# Substitutions in an antibody Fv directed at acetolactate synthase

The target is acetolactate synthase from Xanthomonadales, possibly a single domain of it: MRRMSCSLVLALDRAEGALLRVLGTIERRGWDVLAVNAASDAQAYTVNLTLGGSRDPEILCRQLQRLVDVQEVRLVGEG

The starting Fv, numbered sequentially along its heavy (H:) and light (L:) chains, is: VH: QVQLVQSGAEVKKPGASVKVSCKAFGYDFTKHSIHWVRQAPGQGLEWVGWISKSGSSTNYAQKFQGRVTMTRDTSISTAYMELSRLRSDDTAVYYCARSEIVYGELGIWGQGTMVTVSS VL: DIQMTQSPSSVSASVGDRVTIACRASESVLQDLNWYQQRPGKAPQLLIYAASKLESGVPSRFSGSGSGTDFTLTINSLQPEDFATYYCQQNYQRPWTFGGGTKLEIK

The predicted pose of the binder on its target:
């Protein structure tokens, strides 16, 4: 099984612990978190993730979209 | 089946406000964010902004910051865009569009609402 | 903001022709590039997403290619219903931005 990286962009709620809960879910789903860039401003709480794994990233996006902390998730160009 | 239906055309004077509605049918409204895009007569498409699936987050293009408010009411599956301090160059068709899960493309568009601003 | 430049702004072609439309981003958008078709008086309709993925129900004569900054929409064997305006749009970085459009006219 060949491991691949993928990039996600998330918009999160500013609830306490939101990022940590999302990252925990990602790891429990069998993905390695390789990079995290989070920025919060008056309009949005945006998180850019680089993940490593061999599972289907589209499935992960659908799983993350169901989370109450996640307002939007996008798969950004597959590498 | 899956569709977005917008409120009817509006004619406004400069300085007024307009509130356009966008009602969703045939899908779980709470799972998707909504974008607003406008098109002046004879011109191209211009992104106005976005509201998250719950309505807790919004993001507006810089030129509309301070004049636009996007909201949604999940109990009636309806999104709204309100634009204030209207001027003649706000004359356009305003579209709502559903962001698709995974890649974020605008897969479903409303029919558009013509907003005309004239003295 | 990421500027999207389409070329040509208009093209005149005949039924059966092959047409290509170019879209260039001012900085890399990876593969986060969508194409829309807009017929006169109608809302835009999605054709291609993620640079090359065909939307359900869109005829296979439409195809998209490219990544980074340079993208192409290709229409093989034009049909009468393809005479419309085409827009590219990046959804890599907010604000989302559209190209200026390419009007495809019948010759």
């Amino acid at each position: 099984m060949r491991r691949m990286s993928c990039s996600l962009v998330l918009a999160l709620d500013r609830a306490e612990g939101a990022l940590l809960r999302v990252l925990g879910t990602i790891e429990r789903r069998g993905w390695d978190v390789l990079a995290v860039n989070a920025a919060s401003d008056a309009q949005a709480y945006t998180v850019n993730l680089t993940l490593g794994g061999s599972r289907d990233p589209e499935i992960l996006c659908r799983q993350l979209q169901r989370l109450v902390d996640v307002q939007e998730v996008r798969l950004v160009g597959e590498g | 089946q899956v569709q977005l239906v917008q409120s009817g055309a509006e004619v406004k004077k400069p300085g007024a406000s307009v509130k356009v509605s966008c009602k969703a049918f045939g899908y779980d409204f709470t799972k998707h964010s909504i974008h607003w895009v406008r098109q002046a007569p004879g011109q191209g498409l211009e992104w106005v902004g976005w509201i998250s699936k719950s309505g807790s987050s919004t993001n507006y293009a810089q030129k509309f910051q301070g004049r636009v408010t996007m909201t949604r009411d999940t109990s009636i599956s309806t999104a709204y865009m309100e634009l204030s301090r209207l001027r003649s160059d706000d004359t356009a068709v305003y579209y709502c569009a559903r962001s698709e899960i995974v890649y974020g493309e605008l897969g479903i568009w409303g029919q558009g609402t013509m907003v005309t601003v004239s003295s | 903001d990421i500027q999207m430049t389409q070329s040509p702004s208009s093209v005149s072609a005949s039924v059966g022709d092959r047409v290509t439309i170019a879209c260039r981003a001012s900085e890399s958008v990876l593969q986060d590039l969508n194409w829309y078709q807009q017929r006169p008086g109608k809302a835009p309709q999605l054709l291609i997403y993620a640079a090359s993925k065909l939307e359900s129900g869109v005829p296979s004569r439409f195809s998209g290619s490219g990544s980074g900054t340079d993208f192409t929409l290709t229409i093989n064997s034009l049909q009468p219903e393809d005479f419309a305006t085409y827009y590219c749009q990046q959804n890599y970085q907010r604000p989302w931005t559209f190209g200026g459009g390419t009007k495809l006219e019948i010759k």

All structures and effects on binding described here are computational predictions rather than measurements.

## 1. H:Val102Trp

In CDR-H3, H:Val102 lies against target Glu58, Cys61, Arg62 and Leu75, pairing its backbone with that of Leu75. Tryptophan here is predicted to weaken binding greatly. No reliable complex emerges, perhaps because the indole is too bulky, and the starting design remains the current lead.

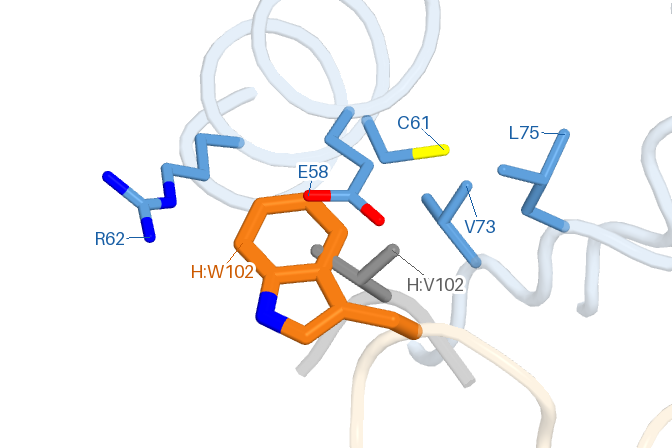
H:Val102Trp beside Glu58, Cys61, Arg62 and Leu75, with the old side chain gray, the new one orange and target residues blue. These views use one predicted model apiece and draw its polar contacts as dashes; the text goes by what most predictions agree on, which may be fewer bonds.

## 2. H:Gly55Tyr and L:Tyr92Phe

H:Gly55 in CDR-H2 grazes target Gln71, while L:Tyr92 in CDR-L3 rests on Val76. Together, the substitutions appear detrimental to predicted binding. Both new residues keep those contacts, and H:Lys53 adds packing against target Gln65, so the contacts do not explain the decline.

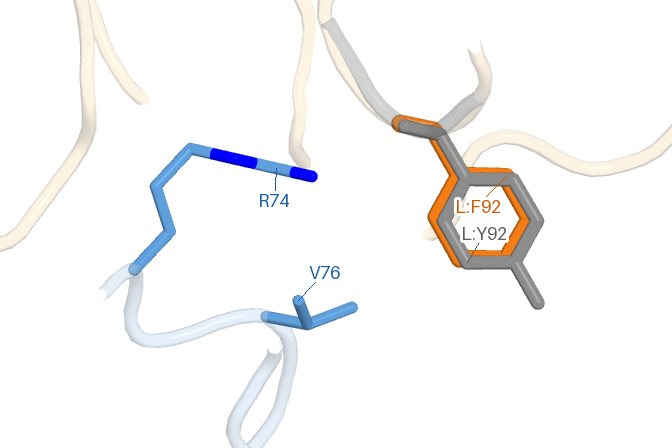
L:Tyr92Phe beside target Arg74 and Val76.

## 3. H:Ile101Tyr and L:Trp96Tyr

H:Ile101 in CDR-H3 meets the target helix at Arg62 and Gln65, and L:Trp96 in CDR-L3 lies against Arg74. With tyrosine at both positions, modelled binding is much weaker than in the current lead. The Fv cannot be placed confidently, and neither substitution can be blamed individually.

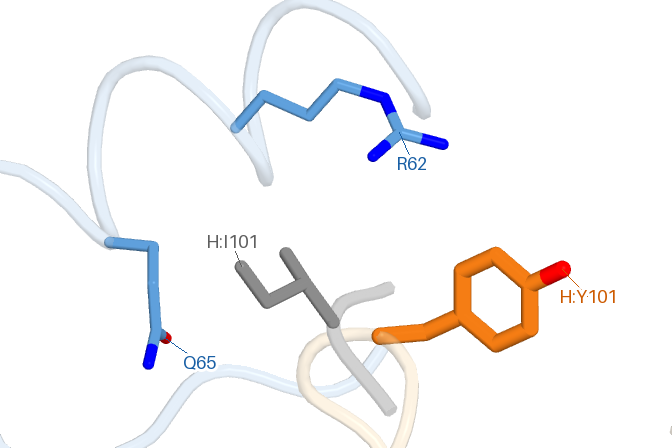
H:Ile101Tyr overlaid on the earlier pose, near target Arg62 and Gln65.

## 4. H:Ile101Val and H:Tyr103Trp

This variant shortens H:Ile101, beside target Arg62 and Gln65, and enlarges H:Tyr103, which hydrogen-bonds to Glu58 and contacts both it and Leu75. Against the current lead, it ranks lower for predicted binding.

Valine keeps the helix contacts, but tryptophan retains only Leu75. H:Val102 also loses its packing against target Cys61, and L:Asp32 against Val76. The missing tyrosine hydroxyl, a good partner for a carboxylate, may contribute, although its effect is not isolated.

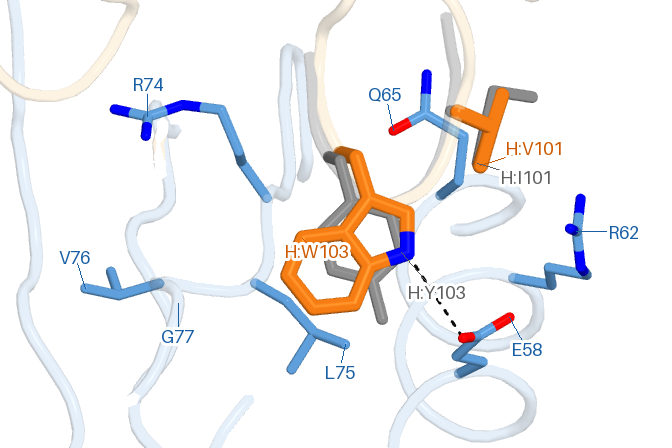
H:Ile101Val and H:Tyr103Trp among target Glu58, Arg62, Gln65 and Leu75.

## 5. L:Leu30Asp

L:Leu30 in CDR-L1 makes only marginal contact with target Val76. The computed outcome for aspartate is a large loss. No dependable binding geometry results, possibly because a charge is poorly accommodated beside valine or because leucine supports the loop's shape.

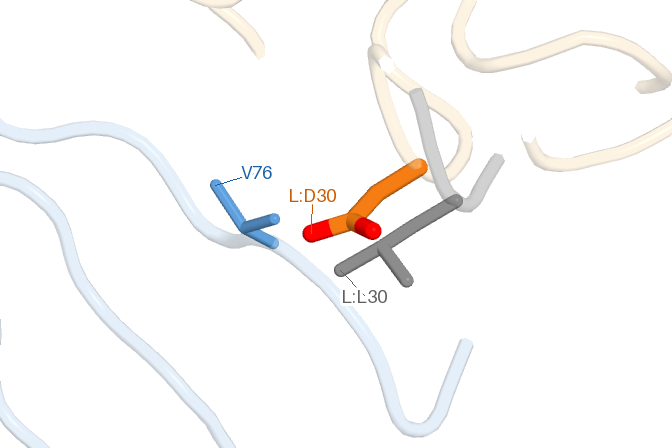
L:Leu30Asp next to target Val76.

## 6. H:Ser56Asn and H:Val102Tyr

H:Ser56 in CDR-H2 hydrogen-bonds to target Asp13, while H:Val102 sits between the target helix and Leu75. Introducing asparagine and tyrosine, respectively, is predicted to weaken binding severely. The complex is too uncertain to show whether one substitution or their combination is responsible.

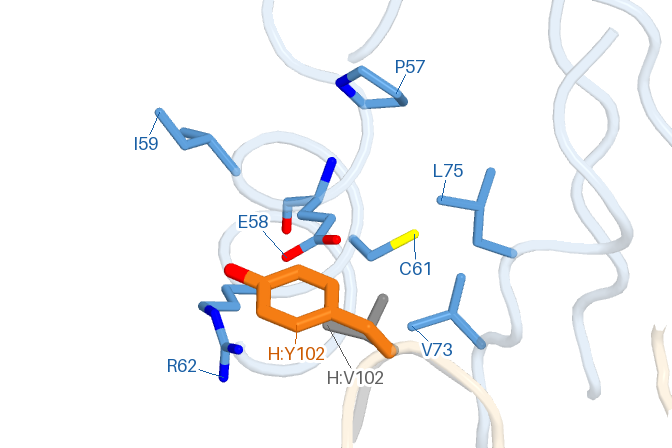
H:Val102Tyr overlaid on the earlier pose, among target Glu58, Cys61, Arg62 and Leu75.

## 7. L:Gln31Asp

L:Gln31 in CDR-L1 touches target Gly77 and hydrogen-bonds to the backbone of Glu78. Aspartate appears highly detrimental to modelled binding, and its contacts cannot be assigned. It is shorter than glutamine, lacks a side-chain hydrogen-bond donor and may be repelled by Glu78.

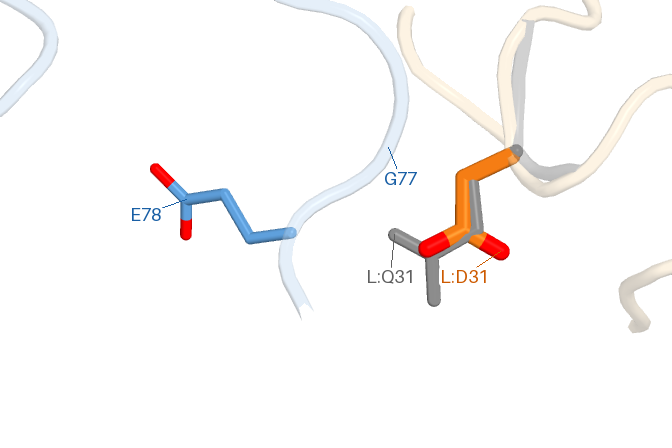
L:Gln31Asp overlaid on the earlier pose, beside target Gly77 and Glu78.

## 8. H:Lys31Ala

H:Lys31 in CDR-H1 hydrogen-bonds through its backbone to target Gln65. In the alanine variant, predicted binding is about as strong as in the current lead. The backbone bond persists, which probably makes the lysine side chain dispensable. The substitution is not carried forward.

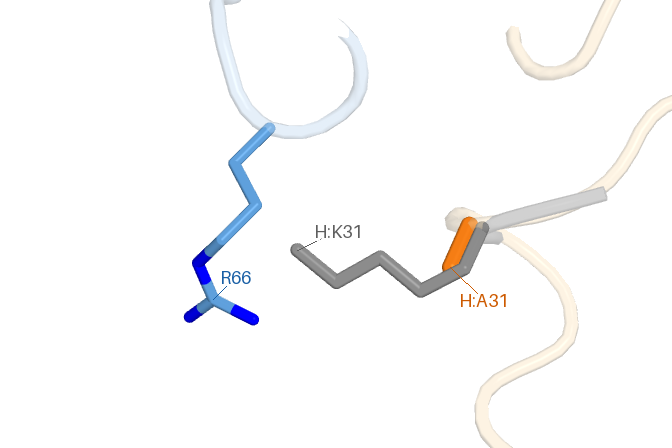
H:Lys31Ala near target Arg66.

## 9. H:Ser52Tyr and H:Ser56Asp

In CDR-H2, H:Ser52 touches and hydrogen-bonds to target Gln71, and H:Ser56 bonds to Asp13. The double variant ranks far below the current lead for computed binding and has no trustworthy pose. Tyrosine could crowd Gln71 and aspartate could repel Asp13, but these possibilities cannot be separated.

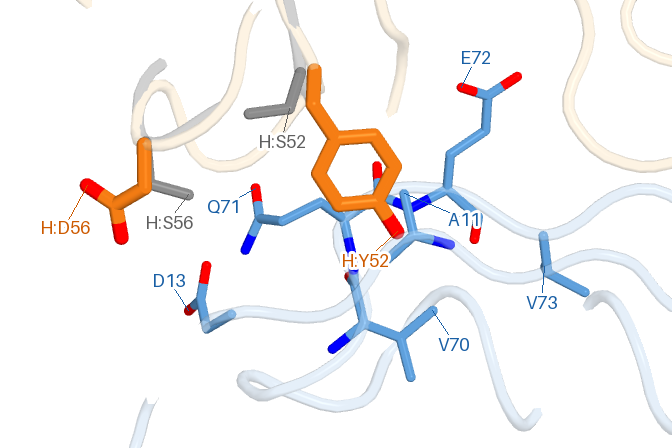
H:Ser52Tyr and H:Ser56Asp overlaid on the earlier pose, near target Ala11, Asp13, Gln71 and Glu72.

## 10. H:Ser57Ile

H:Ser57, also in CDR-H2, only brushes target Leu12 and Gln43. The predicted outcome for isoleucine is a large gain, and this variant becomes the current lead.

Isoleucine settles against the target strand residues Ala11, Ala44 and Gln71, probably covering nonpolar surface that serine leaves exposed. Target Gln43 gains a hydrogen bond with the H:Thr58 backbone while losing those with H:Asn59 and H:Gln65.

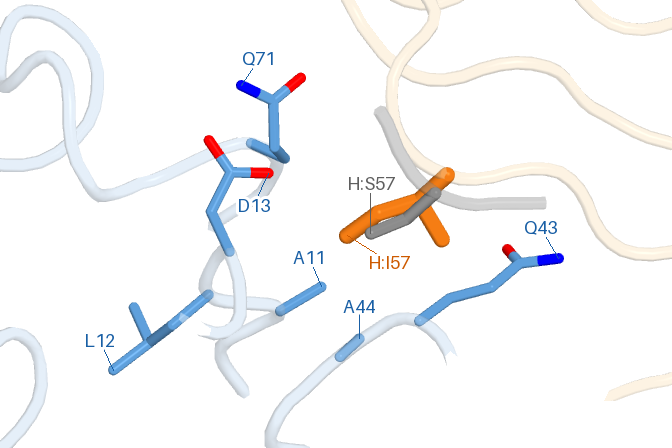
H:Ser57Ile among target Ala11, Gln43, Ala44 and Gln71.

## 11. L:Asn91Glu

The backbone of L:Asn91 in CDR-L3 hydrogen-bonds to target Arg74. Glutamate here is predicted to weaken binding sharply, leaving the pose unresolved. Although its charge complements arginine, the longer, charged side chain may disturb the loop that presents the backbone.

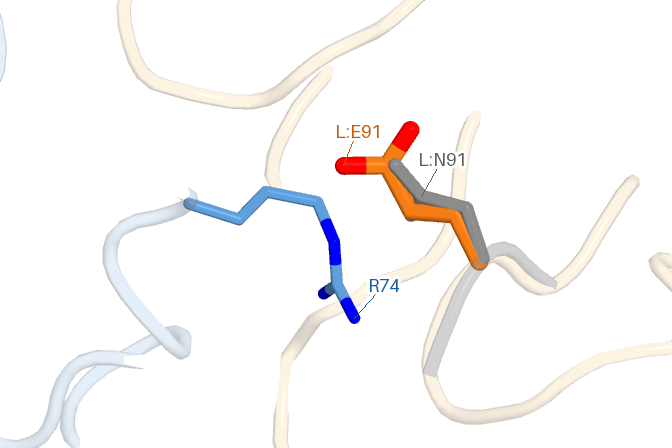
L:Asn91Glu overlaid on the earlier pose, beside target Arg74.

## 12. H:Gly104Arg

H:Gly104 in CDR-H3 scarcely reaches target Arg74. Arginine appears inconsequential for predicted binding and is not retained.

It lies against target Glu72 and Arg74, and its salt bridge with the former may be offset by repulsion from the latter. H:Trp50 loses its hydrogen bond to Glu72, H:Ile57 trades target Ala11 for Gln43, and L:Asp32 loses its packing against Val76.

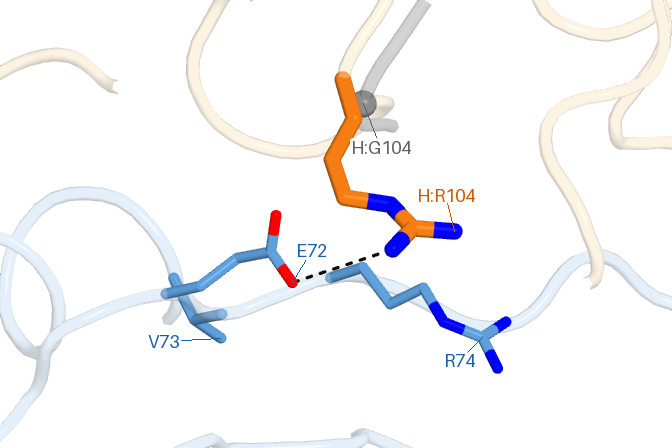
H:Gly104Arg beside target Glu72, Val73 and Arg74.

## 13. H:Asp28Thr and L:Arg94Tyr

H:Asp28 in CDR-H1 has no persistent target contact, whereas L:Arg94 in CDR-L3 forms a salt bridge with Glu72. In the double variant, modelled binding is stronger than in the current lead, and both substitutions are carried forward.

L:Tyr94 both hydrogen-bonds to and rests against Glu72, while H:Thr28 still has no steady partner. H:Trp50 loses its bond to Glu72, H:Lys53 its bond to the target Leu67 backbone, and H:Ile101 its packing against Arg62. The tyrosine's combination of ring and hydroxyl may help, but neither substitution is tested alone.

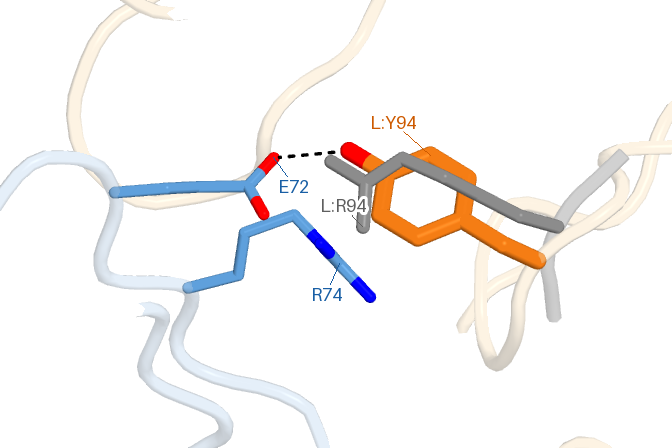
L:Arg94Tyr beside target Glu72 and Arg74.

## 14. L:Asp32Ala

In the current lead, L:Asp32 in CDR-L1 simply rests on target Val76, without the Arg74 salt bridge and Gly77 hydrogen bond it has in the starting design. The alanine variant ranks higher for predicted binding and becomes the current lead.

Alanine keeps the packing and adds a backbone-to-backbone hydrogen bond with Val76, while the H:Lys53 backbone gains a bond to target Gln71. A small, uncharged side chain probably lets CDR-L1 approach the target strand more closely.

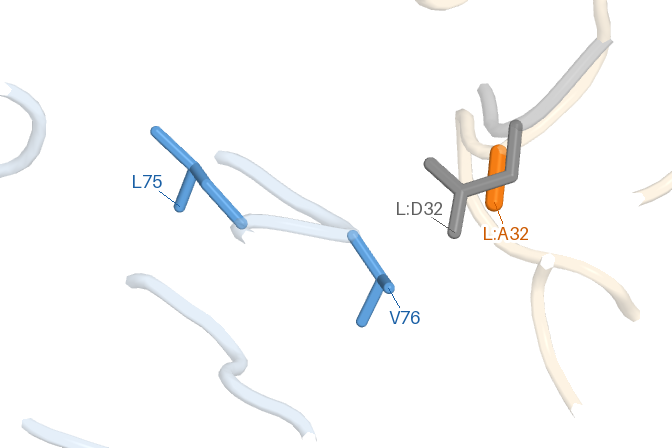
L:Asp32Ala next to target Leu75 and Val76.

## 15. H:Ile101Tyr and H:Val102Tyr

H:Ile101 now only skims target Arg62 and Gln65, while H:Val102 still contacts Glu58, Cys61, Arg62 and Leu75. The computed outcome for the paired tyrosines is essentially neutral, and the current lead stands.

H:Tyr101 touches and hydrogen-bonds to Gln65. H:Tyr102 keeps the Cys61 and Arg62 packing and the Leu75 backbone bond, adding a hydrogen bond to Arg62. These gains may balance lost packing against Glu58 and Leu75 and the lost H:Lys53 backbone bond to Gln71. Each tyrosine is thus tolerated here, suggesting that the losses in variants 3 and 6 depend on the accompanying substitutions or the earlier background.

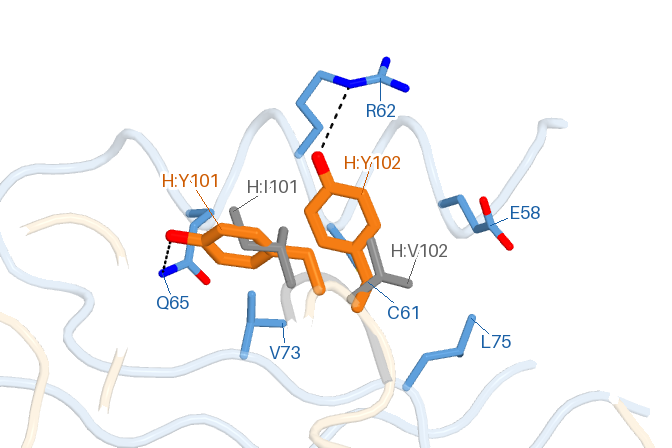
H:Ile101Tyr and H:Val102Tyr among target Glu58, Cys61, Arg62, Gln65 and Leu75.

## 16. L:Ala32Arg

L:Ala32 sits against target Val76, with their backbones hydrogen-bonded. Arginine here is predicted to weaken binding, so alanine stays.

Arginine contacts target Leu75 and Val76 and bonds to their backbones, while H:Lys53 regains Leu67 and H:Ile101 regains Arg62. However, L:Leu30 loses its packing against Val76 and Gly77, and neither L:Gln31 nor L:Arg32 pairs its backbone with Val76. The long side chain probably holds the loop away from the strand.

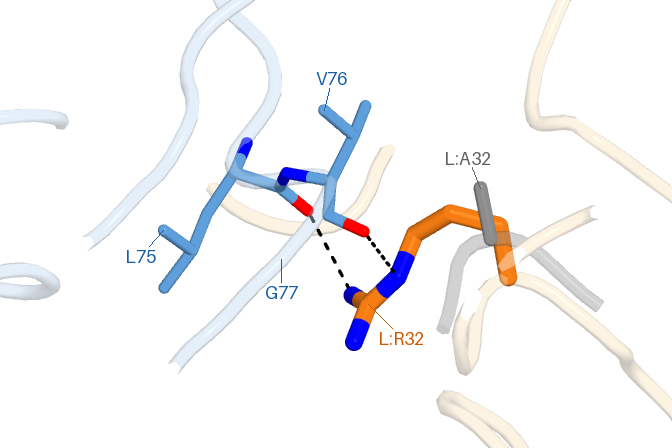
L:Ala32Arg beside target Leu75, Val76 and Gly77.

## 17. H:Thr58Tyr

H:Thr58 in CDR-H2 engages target Gln43 through a backbone hydrogen bond. In the tyrosine variant, expected binding is about as strong as in the current lead, which is kept. The bond survives, presumably because it needs no particular side chain, although H:Lys53 loses its backbone bond to target Gln71.

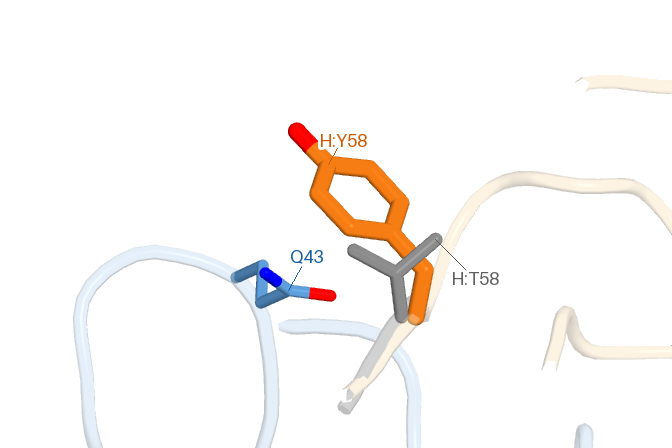
H:Thr58Tyr near target Gln43.

## The final design and what the target favors

The best design combines H:Asp28Thr, H:Ser57Ile, L:Asp32Ala and L:Arg94Tyr. Its interface is confidently modelled, and it ranks far above the start for predicted binding.

Its sequence is: VH: QVQLVQSGAEVKKPGASVKVSCKAFGYTFTKHSIHWVRQAPGQGLEWVGWISKSGSITNYAQKFQGRVTMTRDTSISTAYMELSRLRSDDTAVYYCARSEIVYGELGIWGQGTMVTVSS VL: DIQMTQSPSSVSASVGDRVTIACRASESVLQALNWYQQRPGKAPQLLIYAASKLESGVPSRFSGSGSGTDFTLTINSLQPEDFATYYCQQNYQYPWTFGGGTKLEIK

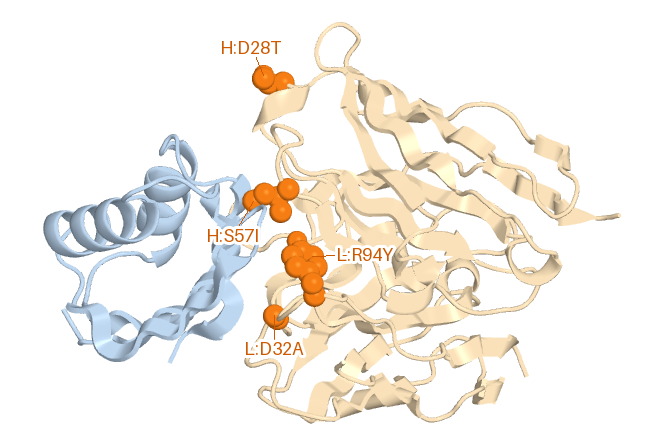
The final complex, with the target pale blue, the binder pale orange and side chains that differ from the start as orange spheres.

The predictions favor a binder that closely follows the target strand from Gln71 to Glu78. The clearest preferences are a branched hydrophobic residue at H:57, against target Ala11, Ala44 and Gln71, and a small neutral one at L:32, permitting backbone pairing with Val76. Tyrosine at L:94 appears to suit target Glu72, though it is assessed only alongside H:Thr28.

The rest of the modelled interface relies on small polar residues at H:52, H:54 and H:56 for target Gln71 and Asp13, with H:Lys53 reaching nearby target backbone. The aromatic H:Trp50, L:Trp96 and L:Tyr92 cover Glu72, Arg74 and Val76, while H:Val102 and H:Tyr103 bridge the target helix and Leu75.

The predictions disfavor acidic residues at L:30, L:31 and L:91, aspartate or arginine at L:32, and tryptophan at H:102. H:31 and H:58 tolerate the substitutions tried. Overall, close packing and backbone hydrogen bonds are favored over added charge, even where an opposite charge lies nearby on the target.